# Fitting an antibody to a mixed charged and nonpolar site on UDP-glucose 4-epimerase

This site on a Burkholderiaceae UDP-glucose 4-epimerase mixes leucine and methionine with acidic and basic side chains along a helix, flanked by a strand and loops. An antibody Fv has to cover the nonpolar surface while leaving each nearby charge either a partner or access to water.

Target sequence: MTLSGTVVERHWTVSADTSPVPGGFACTIRVSHDGAGGSFAHEFKHFKTFCSEREAVLDGLREGMLWIEQKLSKTFSM

Starting Fv: VH: QVQLQESGPGLVKPSQTLSLTCSFSGFPESVASMTVGWIRQPSGKGLEWLAYIDYNDREYYNPSLKSRLTISKDTSKNQVSLKITSVTAADTAVYFCARLDELNFDYWGQGTLVTVSS VL: DIQMTQSTSSLSASVGDRVTITCRASQRISFFFAWYQQKPGKAVKLLIYYASNLQSGVPSRFSGSGSGTDYTLTISSLQQEDFATYFCQQSLKYPWTFGQGTKLEIK

Predicted starting complex, target first:
């Protein structure tokens, strides 16, 4: 059993999915973008183990959105 | 009914270590299951996040102050503590502890004033 | 670091007025945003979380809106007890940062 969450903003999709691990729940974060110049996808794990699946999803979405904002900043500012 | 209460020295001399304690009462869970942070406010100024310690006892610090901060949890006393080393007048502020829940500080103490003065 | 800017440091208004307080982030922060109320000598109170959600126990005259970099707190009909300083906060990127505050003064 897993919990997942998704946010879509400006052609980016962020998803966070939990999995049970010793000590709580791990979170896998996926970011993707479909645009005229092609598609992009990236997956990474959250650095924390959570006691709550709700917190895992929430903080996973936060890390995914942060990743996107940092990438967009470098892409457009360079 | 639920309550966070800060405790501190009131007055600290420059270069000394400032020690603060946050006590919890009326909550159904112990601090072992909470994420707790510290925020300060210099007189007439804005709020500055200092640190938090989570339910896995991982510590997170404001990078600008990290070298001087230590946050810790004492579950036997149901308390969270913050230490700030090498204080100066710039550390004069009201210090708050607050519970962090789902990225929001939903319960705060009333604050304790610490003055750094010769 | 993400800077949070409240362009107005002080507002004066009368009971019954609609008041809007604004906050701008130095980068986009999505819904990782909250509003807090501070009254002299009292604990800080969470008003709005995730940009637009009203915290339990907060009067319905308070509302939050905004996205991207621009956020607002609205008090639809100002009451005497709403005299306070209001702070915005981002929770997207460490260090979490607060606006400088907007002091609301009631005539």
């Amino acid at each position: 059993m897993t919990l997942s969450g998704t946010v879509v903003e400006r052609h980016w999709t962020v998803s966070a999915d939990t999995s049970p691990v010793p000590g709580g729940f791990a979170c896998t974060i996926r970011v993707s973008h479909d645009g005229a110049g092609g598609s992009f996808a990236h997956e990474f794990k959250h650095f924390k183990t959570f006691c709550s699946e709700r917190e895992a999803v929430l903080d996973g979405l936060r890390e995914g959105m942060l990743w996107i904002e940092q990438k967009l900043s470098k892409t457009f500012s360079m | 009914q639920v309550q966070l209460q800060e405790s501190g020295p009131g007055l600290v001399k420059p270069s000394q270590t400032l020690s603060l304690t946050c006590s919890f009462s009326g909550f159904p869970e112990s601090v072992a299951s909470m994420t707790v942070g510290w925020i300060r406010q210099p007189s007439g100024k804005g709020l500055e996040w200092l640190a938090y310690i989570d339910y896995n006892d991982r510590e997170y610090y404001n990078p600008s102050l990290k070298s001087r901060l230590t946050i810790s949890k004492d579950t036997s006393k149901n308390q969270v503590s913050l230490k700030i080393t090498s204080v100066t007048a710039a550390d004069t502020a009201v210090y708050f502890c607050a519970r962090l829940d789902e990225l929001n500080f939903d319960y705060w103490g009333q604050g304790t004033l610490v003055t750094v003065s010769s | 670091d993400i800077q949070m800017t409240q362009s107005t440091s002080s507002l004066s208004a009368s009971v019954g007025d609609r008041v809007t307080i604004t906050c701008r982030a130095s980068q986009r922060i999505s819904f990782f945003f909250a509003w807090y109320q501070q009254k002299p000598g009292k604990a800080v109170k969470l008003l709005i979380y995730y940009a637009s959600n009203l915290q339990s126990g907060v009067p319905s005259r308070f509302s939050g809106s905004g996205s991207g970099t621009d956020y607002t707190l609205t008090i639809s009909s100002l009451q005497q007890e709403d005299f306070a300083t209001y702070f915005c906060q981002q929770s997207l990127k460490y260090p979490w940062t607060f606006g400088q505050g907007t002091k609301l003064e009631i005539k």

All structures and binding outcomes here are computer predictions, based on how a model rates the interface, and none is measured. Antibody residues are marked HC (heavy chain) or LC (light chain), and unmarked residues are the target's. Numbering is sequential along each chain.

## 1. HC N56L and LC Y50F

HC Asn56 hydrogen bonds to the Thr49 backbone, and LC Tyr50 rests against Leu58. The mutant scores below the starting Fv, which remains the current lead. It has no reliable pose, though leucine's inability to make that hydrogen bond may contribute.

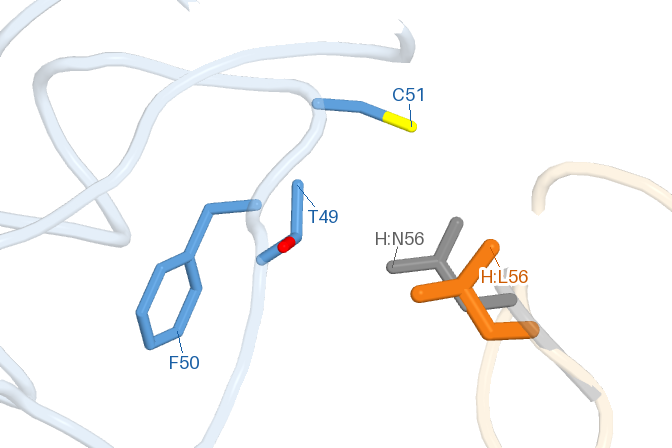
HC N56L is shown with the old side chain gray, the new one orange, and target Thr49, Phe50 and Cys51 blue. Here and below, any dashes link polar atoms that lie close in one sampled model; the text counts only contacts that most of the models share.

## 2. HC R58I and LC K93R

HC Arg58 makes no lasting target contact, while LC Lys93 lies against Leu66. This pair comes out ahead in the prediction and becomes the current lead.

LC Arg93 keeps the Leu66 contact and adds a salt bridge to Glu69, which also gains a hydrogen bond from LC Gln27. HC Ile58 only grazes Lys48. Arginine's longer reach is a plausible reason, but neither mutation is tested alone.

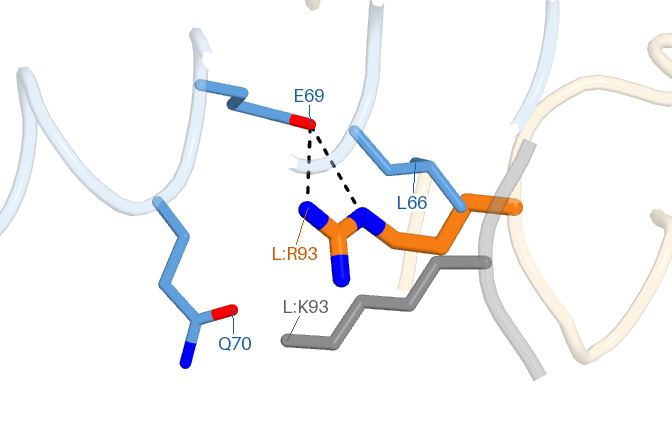
LC K93R is shown with target Leu66, Glu69 and Gln70.

## 3. HC Y55I and LC R28Y

HC Tyr55 nestles against Lys48, Phe50, Cys51 and Glu55, hydrogen bonding to Glu55 and the Cys51 backbone. LC Arg28 forms a salt bridge with Glu9, close to the like-charged Arg10. The mutant scores below the current lead.

HC Ile55 retains only packing against Cys51. LC Tyr28 hydrogen bonds to Glu9 and contacts Arg10 and Met65, but the salt bridges to Glu9 and Glu69 disappear. The polar losses probably outweigh the new contacts.

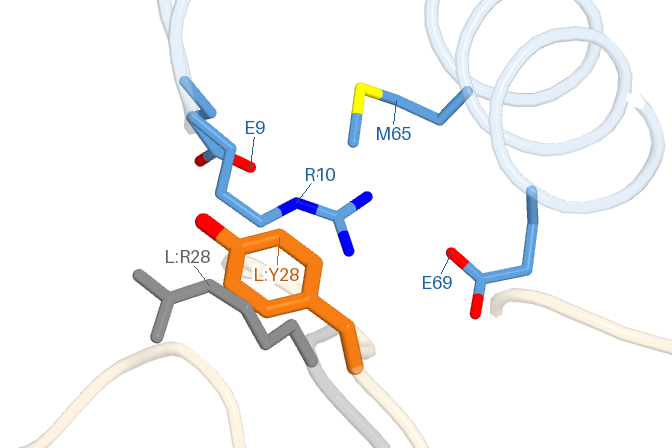
LC R28Y is shown with target Glu9, Arg10, Met65 and Glu69.

## 4. HC I58Y and LC R93V

HC Ile58 brushes Lys48, and LC Arg93 engages Leu66 and Glu69. The prediction puts this mutant behind. HC Tyr58 reaches Phe47 and LC Val93 still meets Leu66, so the missing Glu69 salt bridge is a likely cost.

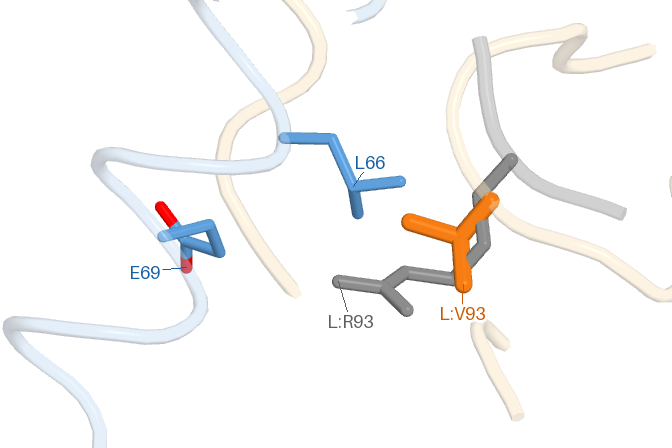
LC R93V is shown with target Leu66 and Glu69.

## 5. HC Y55L and LC F31W

HC Tyr55 hydrogen bonds to Cys51 and Glu55, while LC Phe31 covers Val7, Leu58 and Leu61. The mutant scores far below the current lead and cannot be placed reliably. Leucine lacks tyrosine's hydroxyl, and tryptophan may crowd the nonpolar patch.

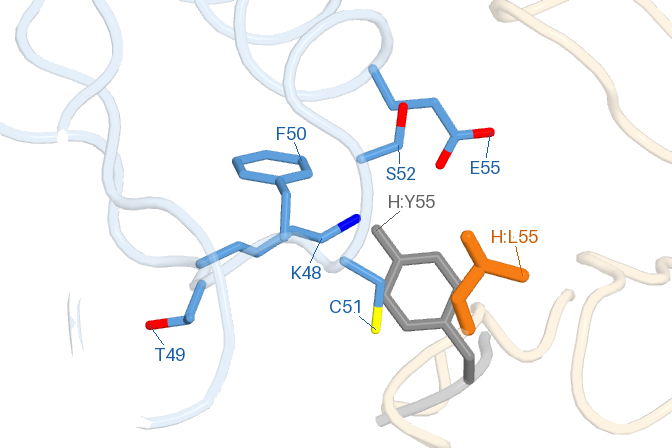
HC Y55L is shown with target Lys48, Phe50, Cys51 and Glu55.

## 6. LC Q27H and LC F32S

LC Gln27 hydrogen bonds to Glu69, and LC Phe32 leans on Leu61 and Arg62. This pair comes out far behind, with an uncertain pose. Serine probably leaves bare the helix surface that the ring covers, though histidine may also contribute.

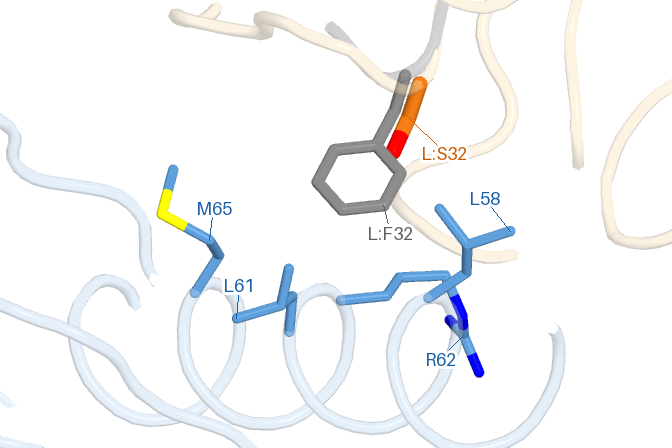
LC F32S is overlaid on the earlier pose, with target Leu58, Leu61, Arg62 and Met65.

## 7. HC I58F and LC F31Y

HC Ile58 skims Lys48, and LC Phe31 sits on Val7, Leu58 and Leu61. The result scores below the current lead. No dependable pose emerges, but a hydroxyl could be costly to bury among these nonpolar side chains.

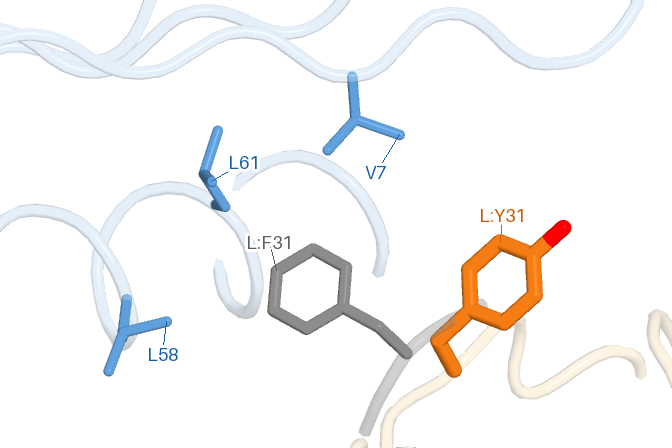
LC F31Y is shown with target Val7, Leu58 and Leu61.

## 8. HC Y55I and LC F31I

Isoleucine replaces both HC Tyr55, which contacts Phe50, Cys51 and Glu55, and LC Phe31, which covers the Val7 patch. The mutant falls far behind in the prediction and has no settled pose. HC Y55I keeps a pose in mutant 3, suggesting that losing the LC ring adds to the damage.

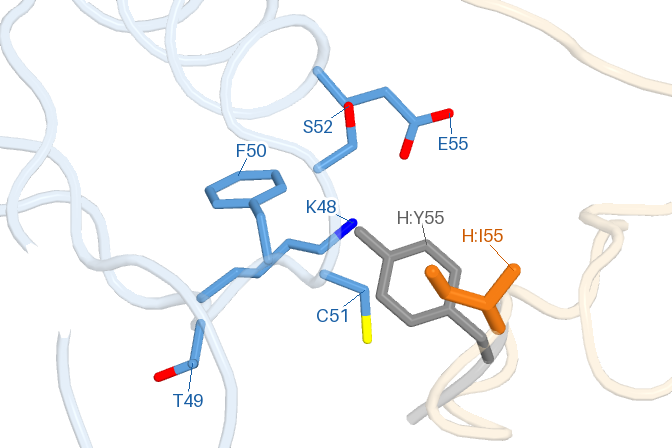
HC Y55I is shown with target Lys48, Phe50, Cys51 and Glu55.

## 9. HC L103I and LC Y50F

HC Leu103 lightly contacts Leu58 and Asp59, and LC Tyr50 lies on Leu58. Together the mutations score far below the current lead. The pose is unreliable, and the old contacts do not explain so large a drop. LC Y50F is shared with mutant 1, hinting that the hydroxyl matters.

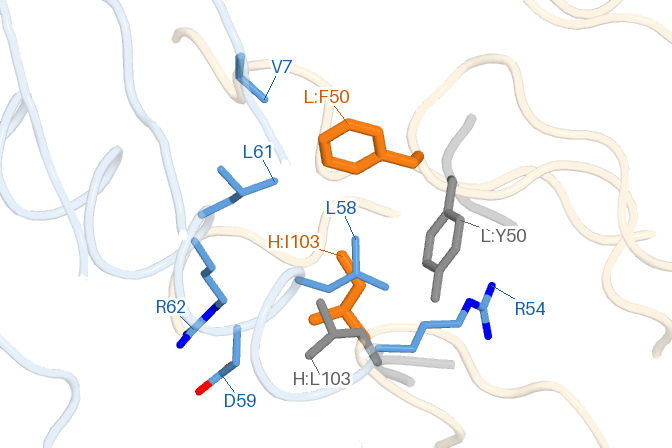
LC Y50F and HC L103I are shown with target Arg54, Leu58, Asp59 and Arg62.

## 10. HC L103E and LC L92F

HC Leu103 grazes Leu58 and Asp59. LC Leu92 fits against Arg62 and Leu66, with its backbone hydrogen bonded to Arg62. The mutant comes out far behind, without a trustworthy pose. Glutamate may be repelled by Asp59, or the bulkier ring may disturb the backbone bond.

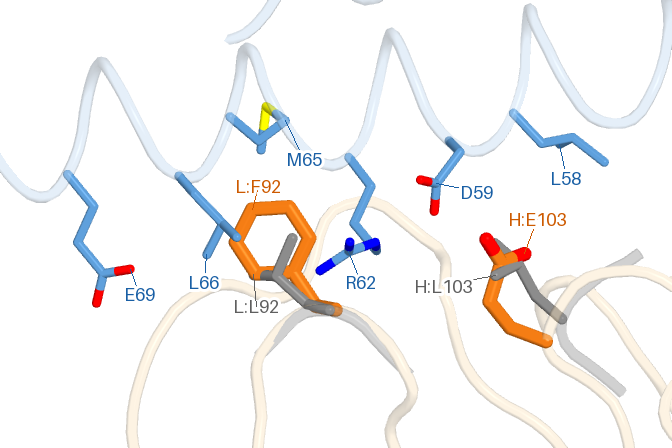
LC L92F and HC L103E are overlaid on the earlier pose, with target Leu58, Asp59, Arg62 and Leu66.

## 11. LC S30D and LC S91A

LC Ser30 brushes Val7, Glu9 and Met65, and LC Ser91 just reaches Arg62. This pair scores far below the current lead. Its placement is unresolved, but repulsion between the new aspartate and Glu9 is plausible.

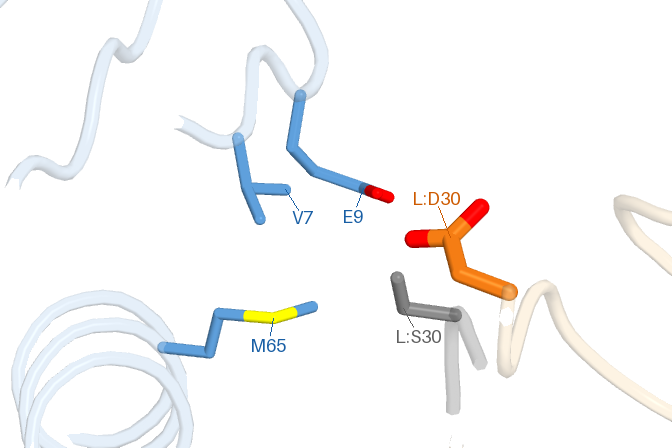
LC S30D is shown with target Val7, Glu9 and Met65.

## 12. LC R28Y and LC L92R

LC Arg28 pairs with Glu9, while LC Leu92 contacts Arg62 and Leu66. The prediction leaves this mutant far behind, with no firm pose. LC R28Y retains a pose in mutant 3, so a positive charge beside Arg62 may be the added burden.

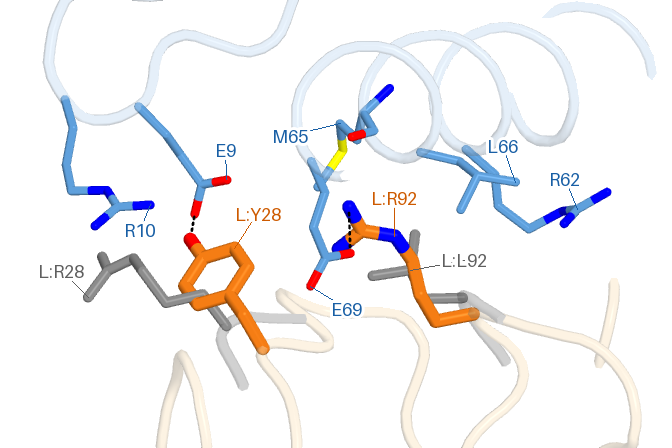
LC L92R and LC R28Y are shown with target Glu9, Arg10, Arg62 and Leu66.

## 13. HC Y55K and HC E102Q

HC Tyr55 hydrogen bonds to Cys51 and Glu55, and HC Glu102 pairs with Arg54 while touching Leu58. The mutant scores far below the current lead and its pose is uncertain. Any attraction between lysine and Glu55 apparently fails to replace the ring and the salt bridge.

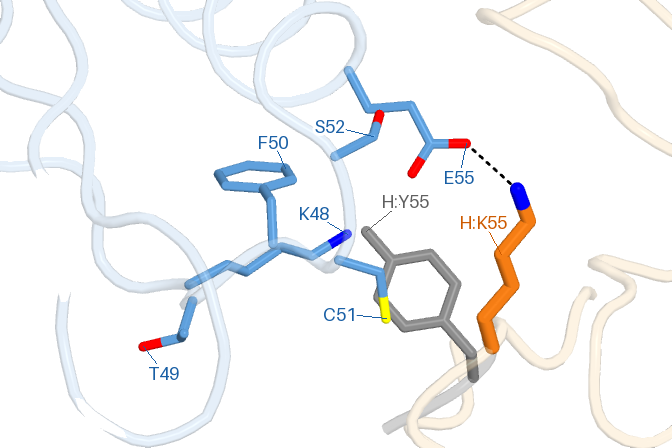
HC Y55K is shown with target Lys48, Phe50, Cys51 and Glu55.

## 14. HC Y60L and HC E102T

HC Tyr60 skims Phe47 and Lys48, and HC Glu102 makes the Arg54 salt bridge. The mutant scores about level with the current lead and is not carried forward.

HC Leu60 has no lasting contact, while HC Thr102 hydrogen bonds to Arg54 and rests on Glu55 and Leu58. These contacts may stand in for the salt bridge.

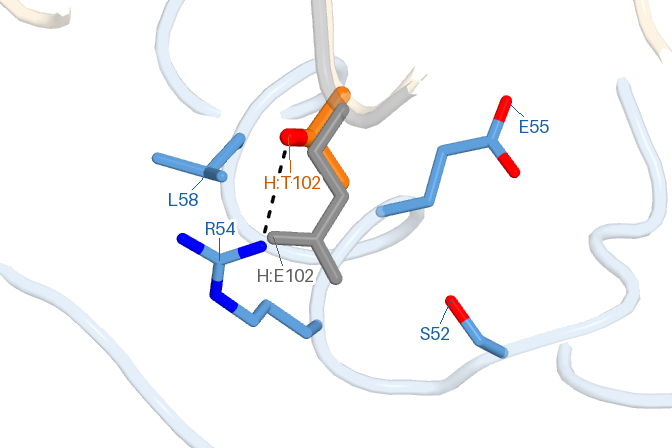
HC E102T is shown with target Arg54, Glu55 and Leu58.

## 15. HC D101V and LC S52T

Neither HC Asp101 nor LC Ser52 touches the target consistently. The mutant scores above the current lead and replaces it. The new residues make no stable contact either, so contacts do not explain the gain. An effect on loop shape is possible.

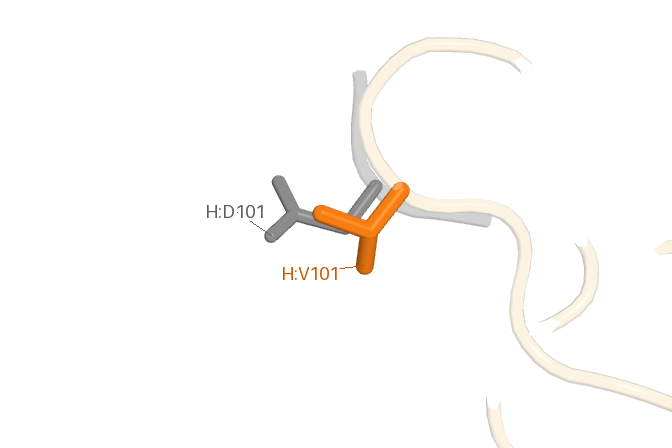
HC D101V is shown with no target residue close enough to draw.

## 16. HC D54E and LC R93F

HC Asp54 forms a salt bridge with Lys48, as LC Arg93 does with Glu69. This pair comes out far behind and lacks a dependable pose. Phenylalanine cannot pair with a charge, and the longer glutamate may fit Lys48 less well.

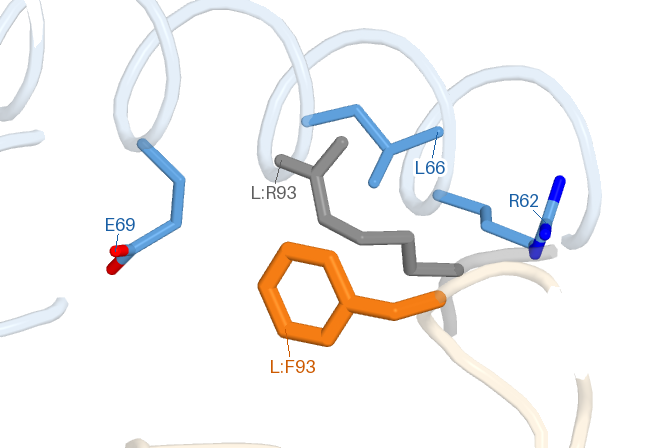
LC R93F is shown with target Arg62, Leu66 and Glu69.

## 17. HC Y60R and HC L103I

HC Tyr60 grazes Phe47 and Lys48, and HC Leu103 now lies against Arg62. The mutant scores below the current lead. HC Arg60 only brushes Phe47 and Glu63, and HC Ile103 loses regular contact. Isoleucine's branching near the backbone may suit this position poorly, consistent with mutant 9.

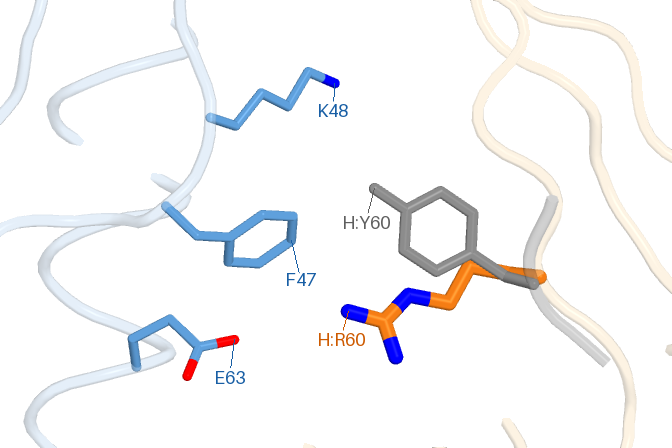
HC Y60R is shown with target Phe47, Lys48 and Glu63.

## 18. HC I58L and LC S91N

HC Ile58 lightly touches Phe47 and Lys48, and LC Ser91 skims Arg62. The mutant comes out far ahead in the prediction and becomes the current lead.

HC Leu58 settles against Phe47, while LC Asn91 still only grazes Arg62. HC Glu102 gains packing with Glu55, and HC Leu103 with Asp59. Closer seating of the heavy chain may explain the gain, but neither mutation can be credited alone.

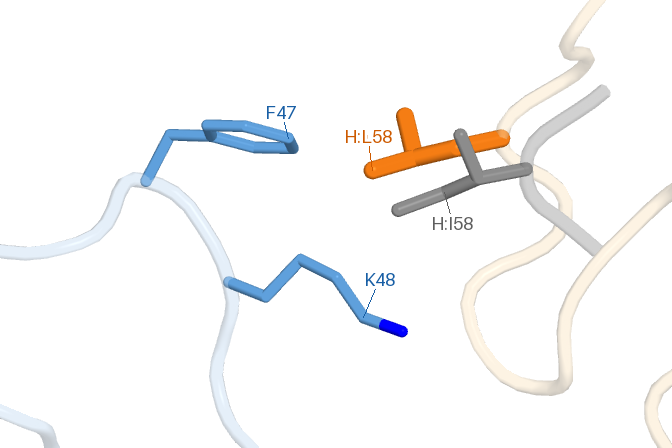
HC I58L is shown with target Phe47 and Lys48.

## The resulting Fv

Mutant 18 is the best overall and scores far above the start, with a confidently predicted interface. Relative to the start, it carries HC R58L and D101V, plus LC S52T, S91N and K93R.

Final Fv: VH: QVQLQESGPGLVKPSQTLSLTCSFSGFPESVASMTVGWIRQPSGKGLEWLAYIDYNDLEYYNPSLKSRLTISKDTSKNQVSLKITSVTAADTAVYFCARLVELNFDYWGQGTLVTVSS VL: DIQMTQSTSSLSASVGDRVTITCRASQRISFFFAWYQQKPGKAVKLLIYYATNLQSGVPSRFSGSGSGTDYTLTISSLQQEDFATYFCQQNLRYPWTFGQGTKLEIK

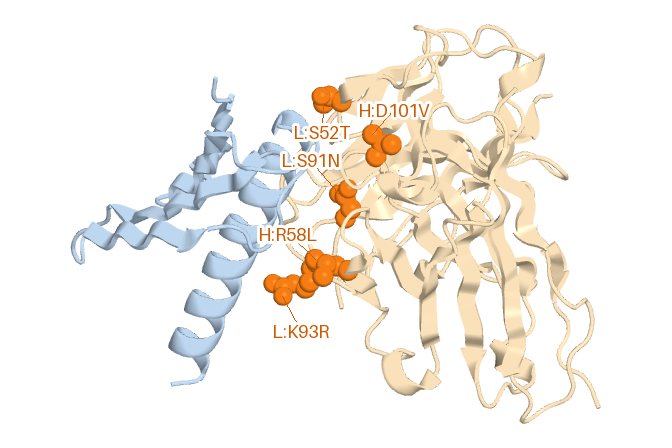
The final complex has the target pale blue, the Fv pale orange, and side chains differing from the start as orange spheres.

## What this target wants from a binder

Because the mutations come in pairs, preferences at single positions are inferences. Along the helix and adjoining strand, the predictions favor nonpolar cover: LC Phe31, Phe32, Tyr50 and Leu92 over target Val7, Leu58, Leu61, Met65 and Leu66. Around the loop, they favor HC Tyr55 for both packing and hydrogen bonding, HC Asn56 for the Thr49 backbone, and HC Leu58 against Phe47.

They also favor complementary charges: HC Asp54 with Lys48, LC Arg28 with Glu9, LC Arg93 with Glu69, and HC Glu102 with Arg54, where a hydrogen-bonding threonine also appears tolerated.

The predictions argue against removing the interface's central aromatic rings, enlarging LC Phe31 or LC Leu92, replacing HC Leu103 with isoleucine, and placing like charges beside Glu9, Asp59 or Arg62. Positions with little direct contact are worth exploring, since every mutant that comes out ahead changes at least one.